The starting design was an 83-residue helical minibinder set against a NUDIX domain-containing protein from Tateyamaria. It met the target mainly through the end of its first helix, the start of its second and the loop between them. All structures and outcomes described here came from computational prediction, and nothing was measured in a laboratory.

Target sequence: MQGTDMVSSVAVKKSIVFIRRGSGILVFRHPQAGVQLPKGTVEFDETPATAARREVFEEVGLALQGPLHALGTWSCPTPPALWHVFVAEAPVGTEEAWQHAPTGGGDETGLVFDVFWIDVYDARDRLHPLFLPVLDMMQQHVGSG

Starting design: MEKITDEEALRELIRLAEILVAFHGAFEDDEYNWLRERMKEVARASEGRAREYARIVSKLDGEGLKDLETMEEVLEELRRAAQ

On one side of the interface, binder Ala22, Phe23 and Ala26 gathered around target His128, and Phe23 also lay against Pro129 and Leu130. In the middle, the acidic binder residues Glu28, Asp30 and Glu31 formed salt bridges with target Lys14, with Glu28 and Glu31 also reaching Lys39. On the other side, binder Ile19, Phe27, Trp34 and Leu35 covered the target loop of Thr78, Pro79 and Pro80. Each trial mutated the incumbent, the best design up to that point, and was compared with it.

## Trial 1: positions 31 and 66

Mutating glutamate 31 to tryptophan and lysine 66 to histidine was predicted to diminish binding sharply. Binder Glu31, in helix 2, had paired with target Lys14 and Lys39 and rested on Pro79, while Lys66, in a loop, had paired with target Asp107. The variant could not be placed reliably on the target. Losing these charge pairs and adding a bulky ring were both plausible causes, but the mutations were not tested separately.

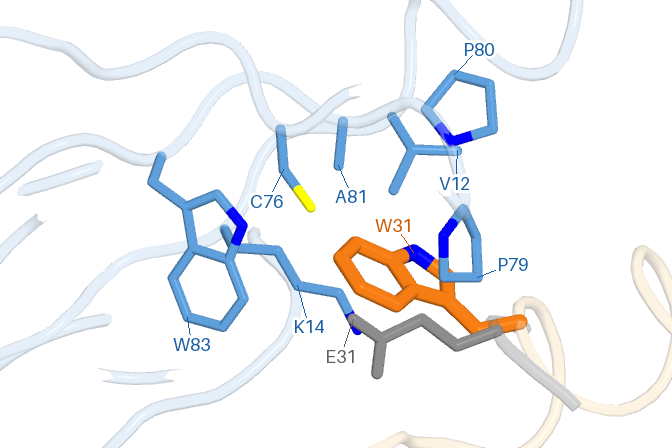
Glutamate 31 to tryptophan near target Lys14, Pro79 and Trp83, with the old side chain gray, the new one orange and target residues blue. Here and below, any dashes link polar atoms that lie close in one sampled model; the text goes by what most predictions agree on, which may be fewer bonds.

## Trial 2: positions 26 and 41

With alanine 26 to aspartate and glutamate 41 to alanine, the design ranked about level with the incumbent, which was retained. The binder shifted on the target. Its loop residue 26 exchanged a backbone hydrogen bond with target Lys39 for one with Lys14, left His128 and brought a negative charge near Glu59 and Glu108. Binder Phe23 gained contact with target Phe131, but Gly25 lost its hydrogen bond to Gln36 and Glu28 its salt bridge to Lys14. Gains and losses may have cancelled. Binder position 41 had no stable contact in either form.

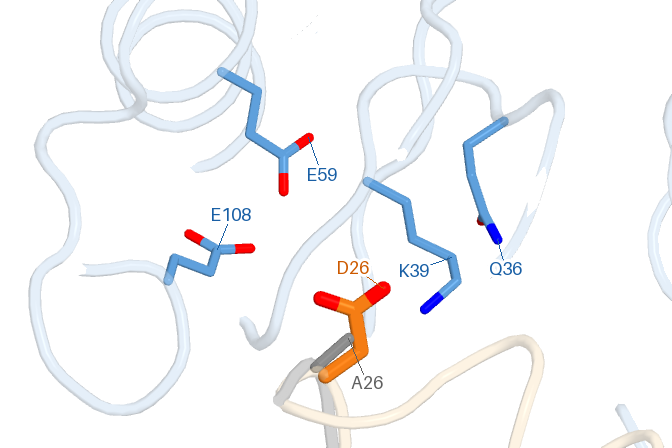
Alanine 26 to aspartate, with the old binder overlaid on the new pose, among target Gln36, Lys39, Glu59 and Glu108.

## Trial 3: position 38

Arginine 38 to tyrosine ranked lower. Neither side chain at this helix 2 position touched the target consistently, so the contacts did not explain the drop.

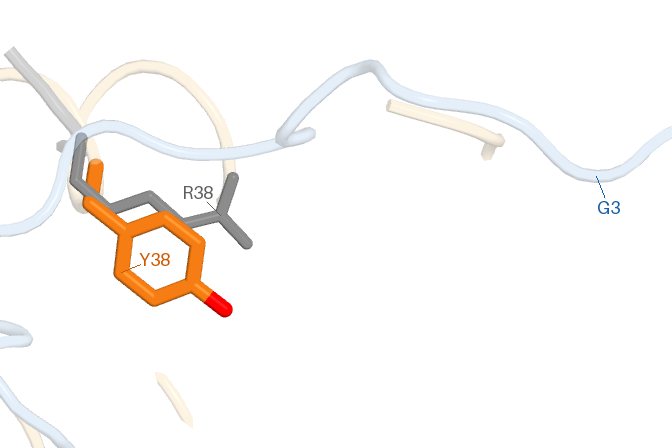
Arginine 38 to tyrosine, shown with target Gly3.

## Trial 4: positions 29 and 44

Aspartate 29 to lysine, combined with arginine 44 to threonine, left predicted binding essentially unchanged and was not kept. Binder Asp29 had sat near the like-charged target Asp107. Lysine removed that potential repulsion but formed no lasting contact of its own, and position 44, further along helix 2, stayed off the interface.

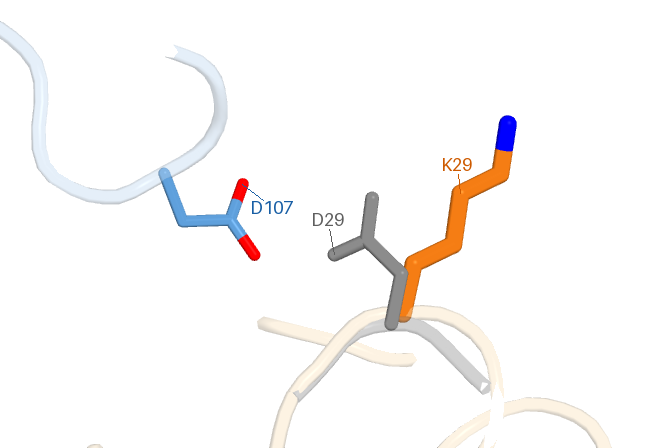
Aspartate 29 to lysine, shown with target Asp107.

## Trial 5: position 23

Phenylalanine 23 to glycine was predicted to boost binding greatly, and the variant became the incumbent. At the end of helix 1, the phenyl ring had lain against target His128, Pro129 and Leu130, whereas glycine only grazed His128. The lost contacts alone could not account for the gain. The ring may have crowded this surface, or glycine, which can adopt backbone angles unfavorable to other residues, may have eased the turn into the binding loop.

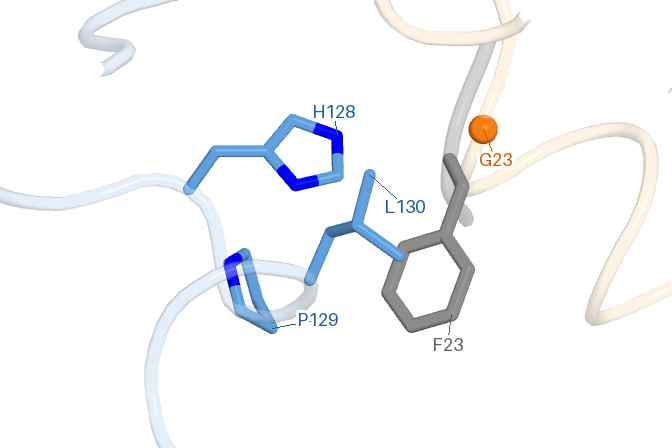
Phenylalanine 23 to glycine beside target His128, Pro129 and Leu130.

## Trial 6: positions 26 and 33

The design carrying alanine 26 to valine and asparagine 33 to aspartate ranked higher, and both mutations were carried forward. In the incumbent, binder Ala26 had offered a backbone hydrogen bond to target Lys39. Valine instead nestled against Gln36, His128, Leu130 and Phe131, a partly hydrophobic pocket suited to a compact, branched side chain. Position 33 in helix 2 made no stable contact before or after. Better filling of the pocket was therefore the likelier explanation, although valine was not tested alone.

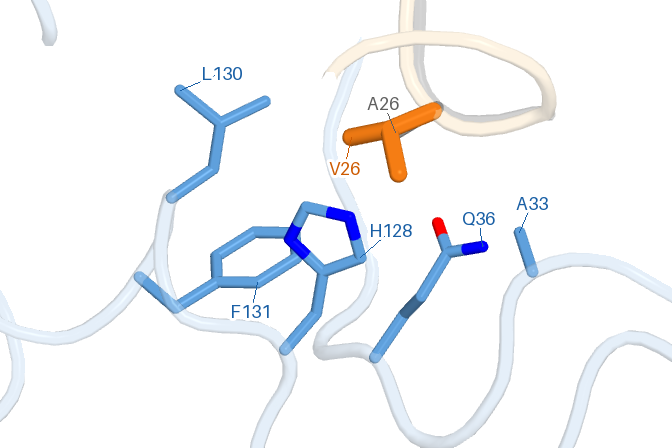
Alanine 26 to valine among target Gln36, His128, Leu130 and Phe131.

## Trial 7: position 38

Arginine 38 to tyrosine, now applied to the updated incumbent, made no appreciable difference to the ranking and was not adopted. Again neither residue engaged the target. The penalty in trial 3 thus did not carry over to this background, and the contacts gave no reason why.

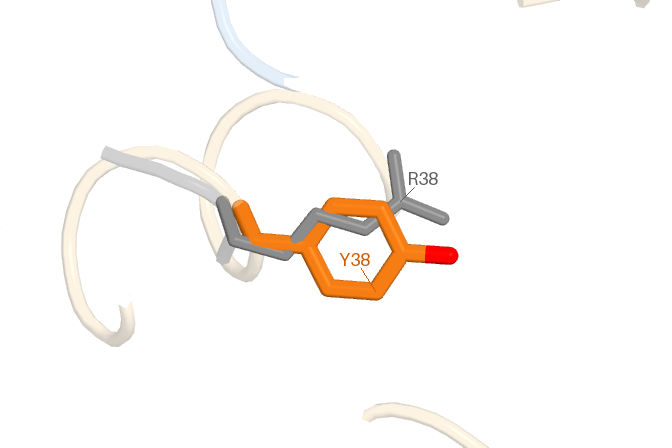
Arginine 38 to tyrosine, with no target residue near enough to be drawn.

## Trial 8: positions 19 and 34

Isoleucine 19 to serine together with tryptophan 34 to phenylalanine was predicted to diminish binding. Binder Ile19 in helix 1 and Trp34 in helix 2 had both leaned on target Thr78. Serine hardly reached it, and the smaller phenylalanine ring kept only Pro79 and Pro80. Binder His24 gained contact with target Gln32, but this apparently did not make up for the thinner cover over Thr78.

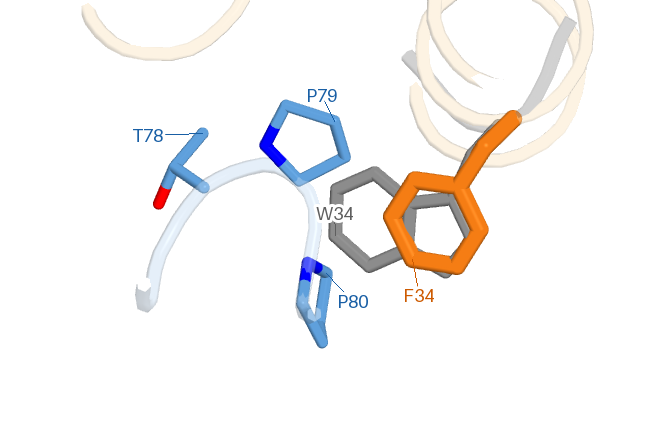
Tryptophan 34 to phenylalanine against target Thr78, Pro79 and Pro80.

## Trial 9: positions 26 and 31

Valine 26 to isoleucine with glutamate 31 to lysine ranked far lower. No dependable bound arrangement emerged, so the new contacts could not be assessed. Lysine put a positive charge where binder Glu31 had paired with target Lys14 and Lys39, making repulsion a reasonable suspect. Isoleucine may also have overfilled the pocket beside target Leu130 and Phe131.

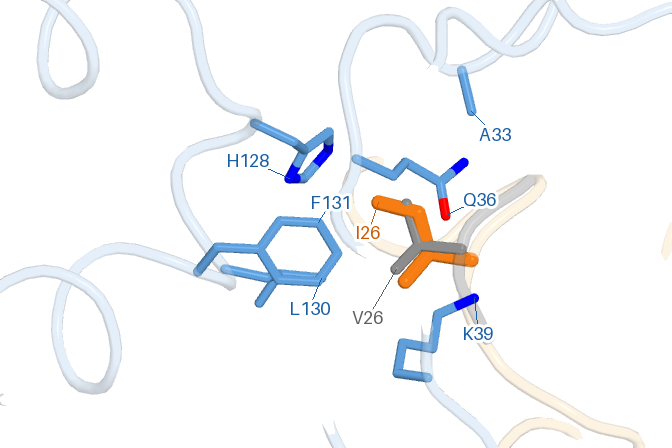
Valine 26 to isoleucine among target Gln36, Lys39, His128, Leu130 and Phe131.

## Trial 10: positions 19 and 27

Predicted binding diminished when isoleucine 19 was changed to valine and phenylalanine 27 to methionine. Valine preserved the binder's contact with target Thr78. In the loop, Phe27 had spanned target Pro79 and Leu130, but methionine retained only Pro79. A broad, rigid ring may link these two surfaces better than a flexible chain, though the shorter residue at position 19 could also have contributed.

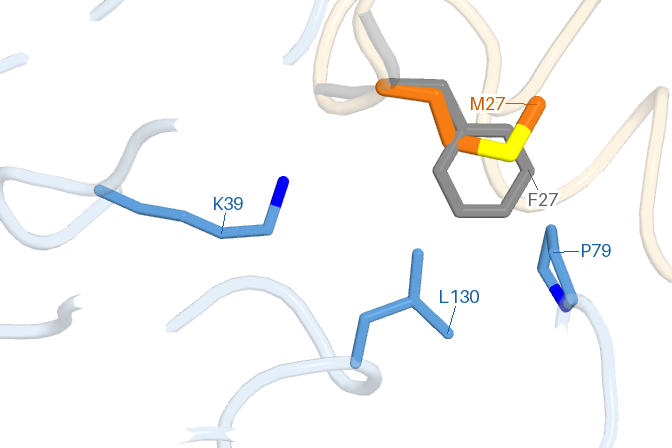
Phenylalanine 27 to methionine near target Lys39, Pro79 and Leu130.

## Trial 11: positions 30 and 31

Aspartate 30 to tyrosine and glutamate 31 to leucine together ranked far below the incumbent. Binder Tyr30 lay against target Val12 and Thr41 and still hydrogen-bonded to Thr41, while Leu31 kept contact with Pro79. However, the salt bridges from these positions to target Lys14 and Lys39 were gone, and binder Val26 and Glu28 lost contact with Gln36 and Gly40, respectively. Nonpolar packing seemed a poor substitute for polar partners beside the lysines.

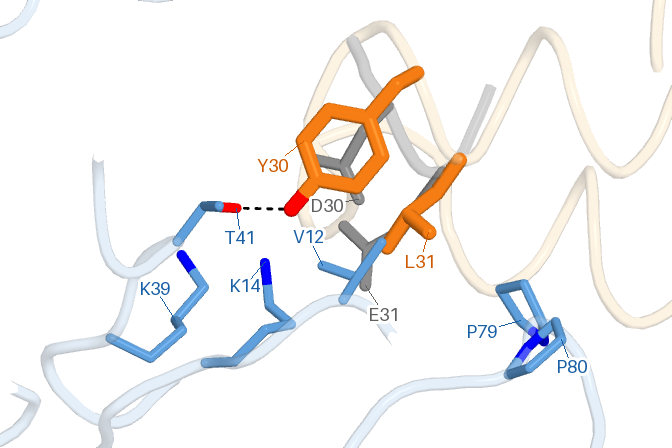
Aspartate 30 to tyrosine and glutamate 31 to leucine near target Val12, Lys14, Lys39, Thr41 and Pro79.

## Trial 12: position 24

Histidine 24 to phenylalanine ranked about the same as the incumbent and was set aside. This binder loop residue had only brushed target Gln32 and Ala33. Phenylalanine settled more firmly on Gln32, and binder Val26 gained a backbone hydrogen bond to Lys39. Packing on a polar residue at the edge of the site appeared to add little.

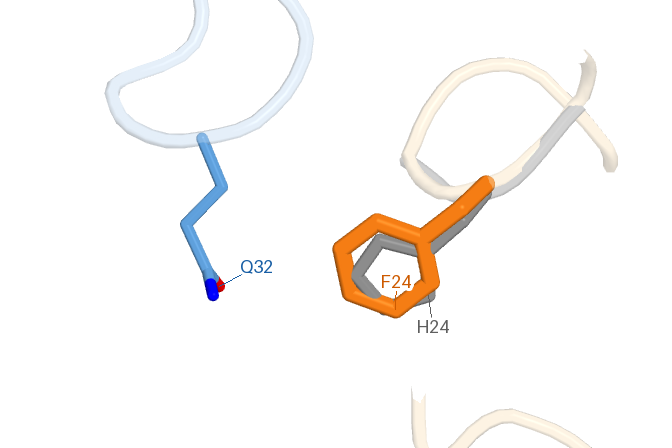
Histidine 24 to phenylalanine beside target Gln32.

## Trial 13: positions 30 and 31

Changing aspartate 30 to glutamine and glutamate 31 to phenylalanine was predicted to diminish binding severely. The binder's placement became too uncertain to interpret. As in trial 11, both acids facing target Lys14 had been removed and position 31 had become hydrophobic, which probably left the lysine poorly partnered.

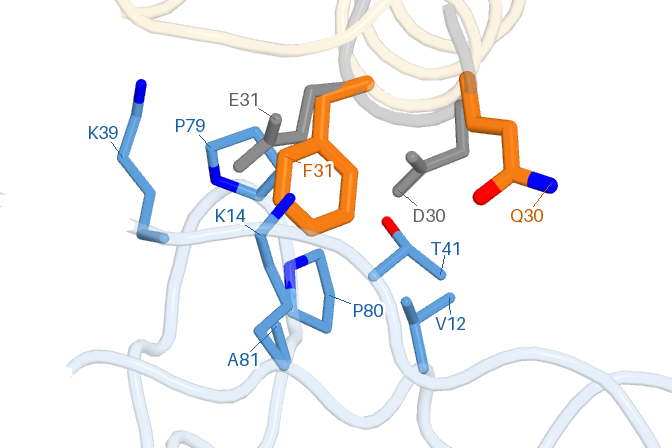
Aspartate 30 to glutamine and glutamate 31 to phenylalanine near target Lys14, Lys39, Thr41 and Pro79.

## Trial 14: position 70

Threonine 70 to alanine had no evident effect on predicted binding, and the incumbent stood. The neutral result was consistent with a position in binder helix 4 that made no stable target contact with either side chain.

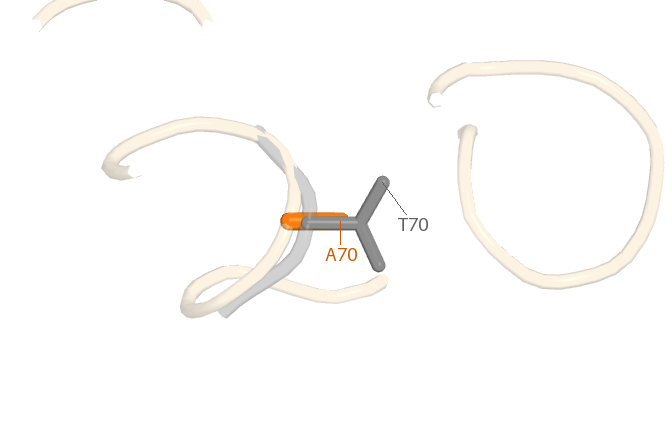
Threonine 70 to alanine, with no target residue within drawing range.

## Trial 15: positions 30 and 35

The pairing of aspartate 30 to tyrosine with leucine 35 to isoleucine ranked lower. Binder Ile35 touched target Pro79 as leucine had. Tyr30 reached Val12 but gave up the aspartate's salt bridge to Lys14 and hydrogen bond to Thr41, and neighboring Glu31 lost its salt bridge to Lys39. Disruption of this polar network probably outweighed a backbone hydrogen bond gained between binder Val26 and Lys39. The drop was smaller than in trial 11, where Glu31 had also been replaced.

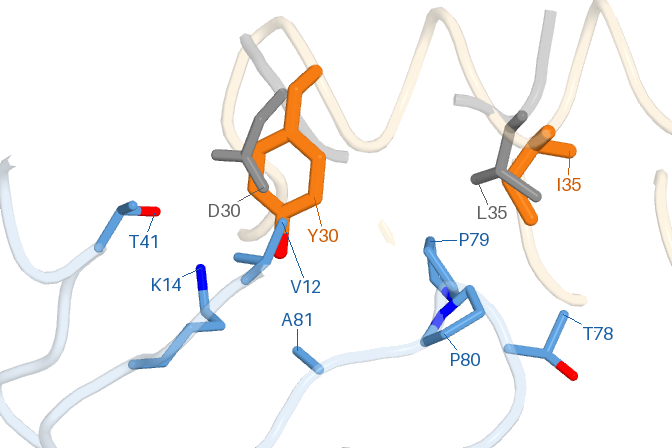
Aspartate 30 to tyrosine and leucine 35 to isoleucine near target Val12, Lys14, Thr41 and Pro79.

## Trial 16: positions 22 and 31

Alanine 22 to leucine with glutamate 31 to serine was predicted to boost binding, and this variant replaced the incumbent. Binder Leu22, in helix 1, kept the backbone hydrogen bond to target His128 and added side-chain packing on His128 and Leu130. Ser31 gave up the glutamate's salt bridges but hydrogen-bonded to Lys14 and stayed against Pro79.

Target Lys39 found other partners in a salt bridge from binder Glu28 and a backbone hydrogen bond from Val26. Glu28 also lost its hydrogen bonds to target Thr41 and moved away from the like-charged Glu55. Neither mutation could be credited alone, but position 31 evidently did not require a charge in this setting. Unlike the replacements tried earlier, serine was small and could accept a hydrogen bond from the lysine.

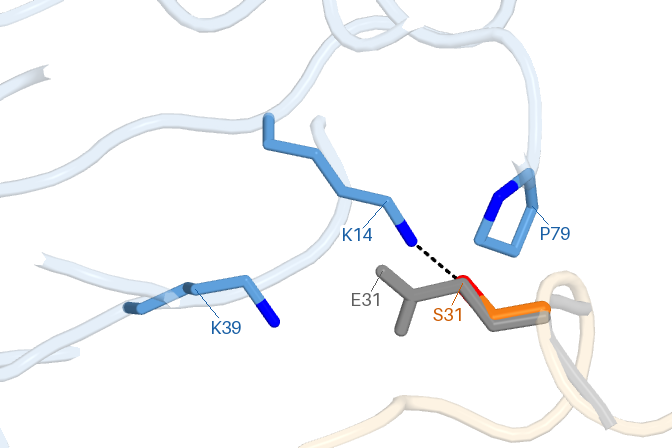
Glutamate 31 to serine beside target Lys14, Lys39 and Pro79.

## The final design and the target's preferences

The design from trial 16 was the best overall. It ranked far higher than the start, and its interface was predicted with confidence. It carried alanine 22 to leucine, phenylalanine 23 to glycine, alanine 26 to valine, glutamate 31 to serine and asparagine 33 to aspartate.

Final design: MEKITDEEALRELIRLAEILVLGHGVFEDDSYDWLRERMKEVARASEGRAREYARIVSKLDGEGLKDLETMEEVLEELRRAAQ

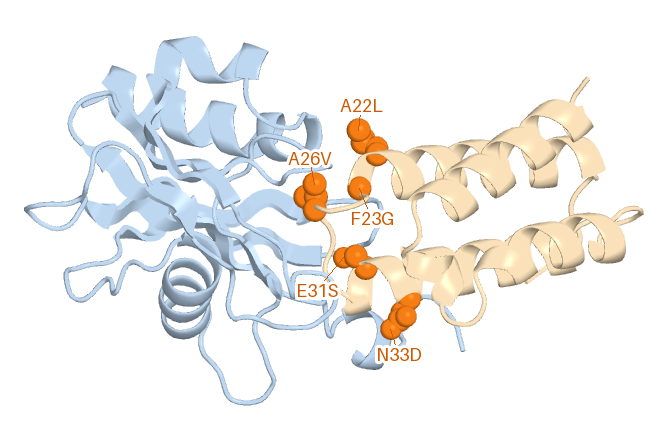
The whole final complex, with the target pale blue, the binder pale orange and the side chains that differ from the start as orange spheres.

Around target His128, Leu130 and Phe131, the predictions favored aliphatic side chains, leucine at binder position 22 and valine at 26, together with glycine in place of the aromatic ring at 23. That glycine was the only gain traced to a single mutation. Over target Thr78, Pro79 and Pro80, they favored keeping the hydrophobic cover of binder Ile19, Phe27, Trp34 and Leu35, with Phe27 extending to Leu130. Variants that trimmed this cover ranked lower.

Facing target Lys14, Lys39 and Thr41, the predictions favored acids at binder positions 28 and 30 and a hydrogen-bond acceptor, serine or glutamate, at 31. Mutations off the interface or at its edge offered little on their own. The changes to avoid, though all were tested in pairs, were loss of the aspartate at 30 and, above all, a large hydrophobic or positively charged side chain at 31.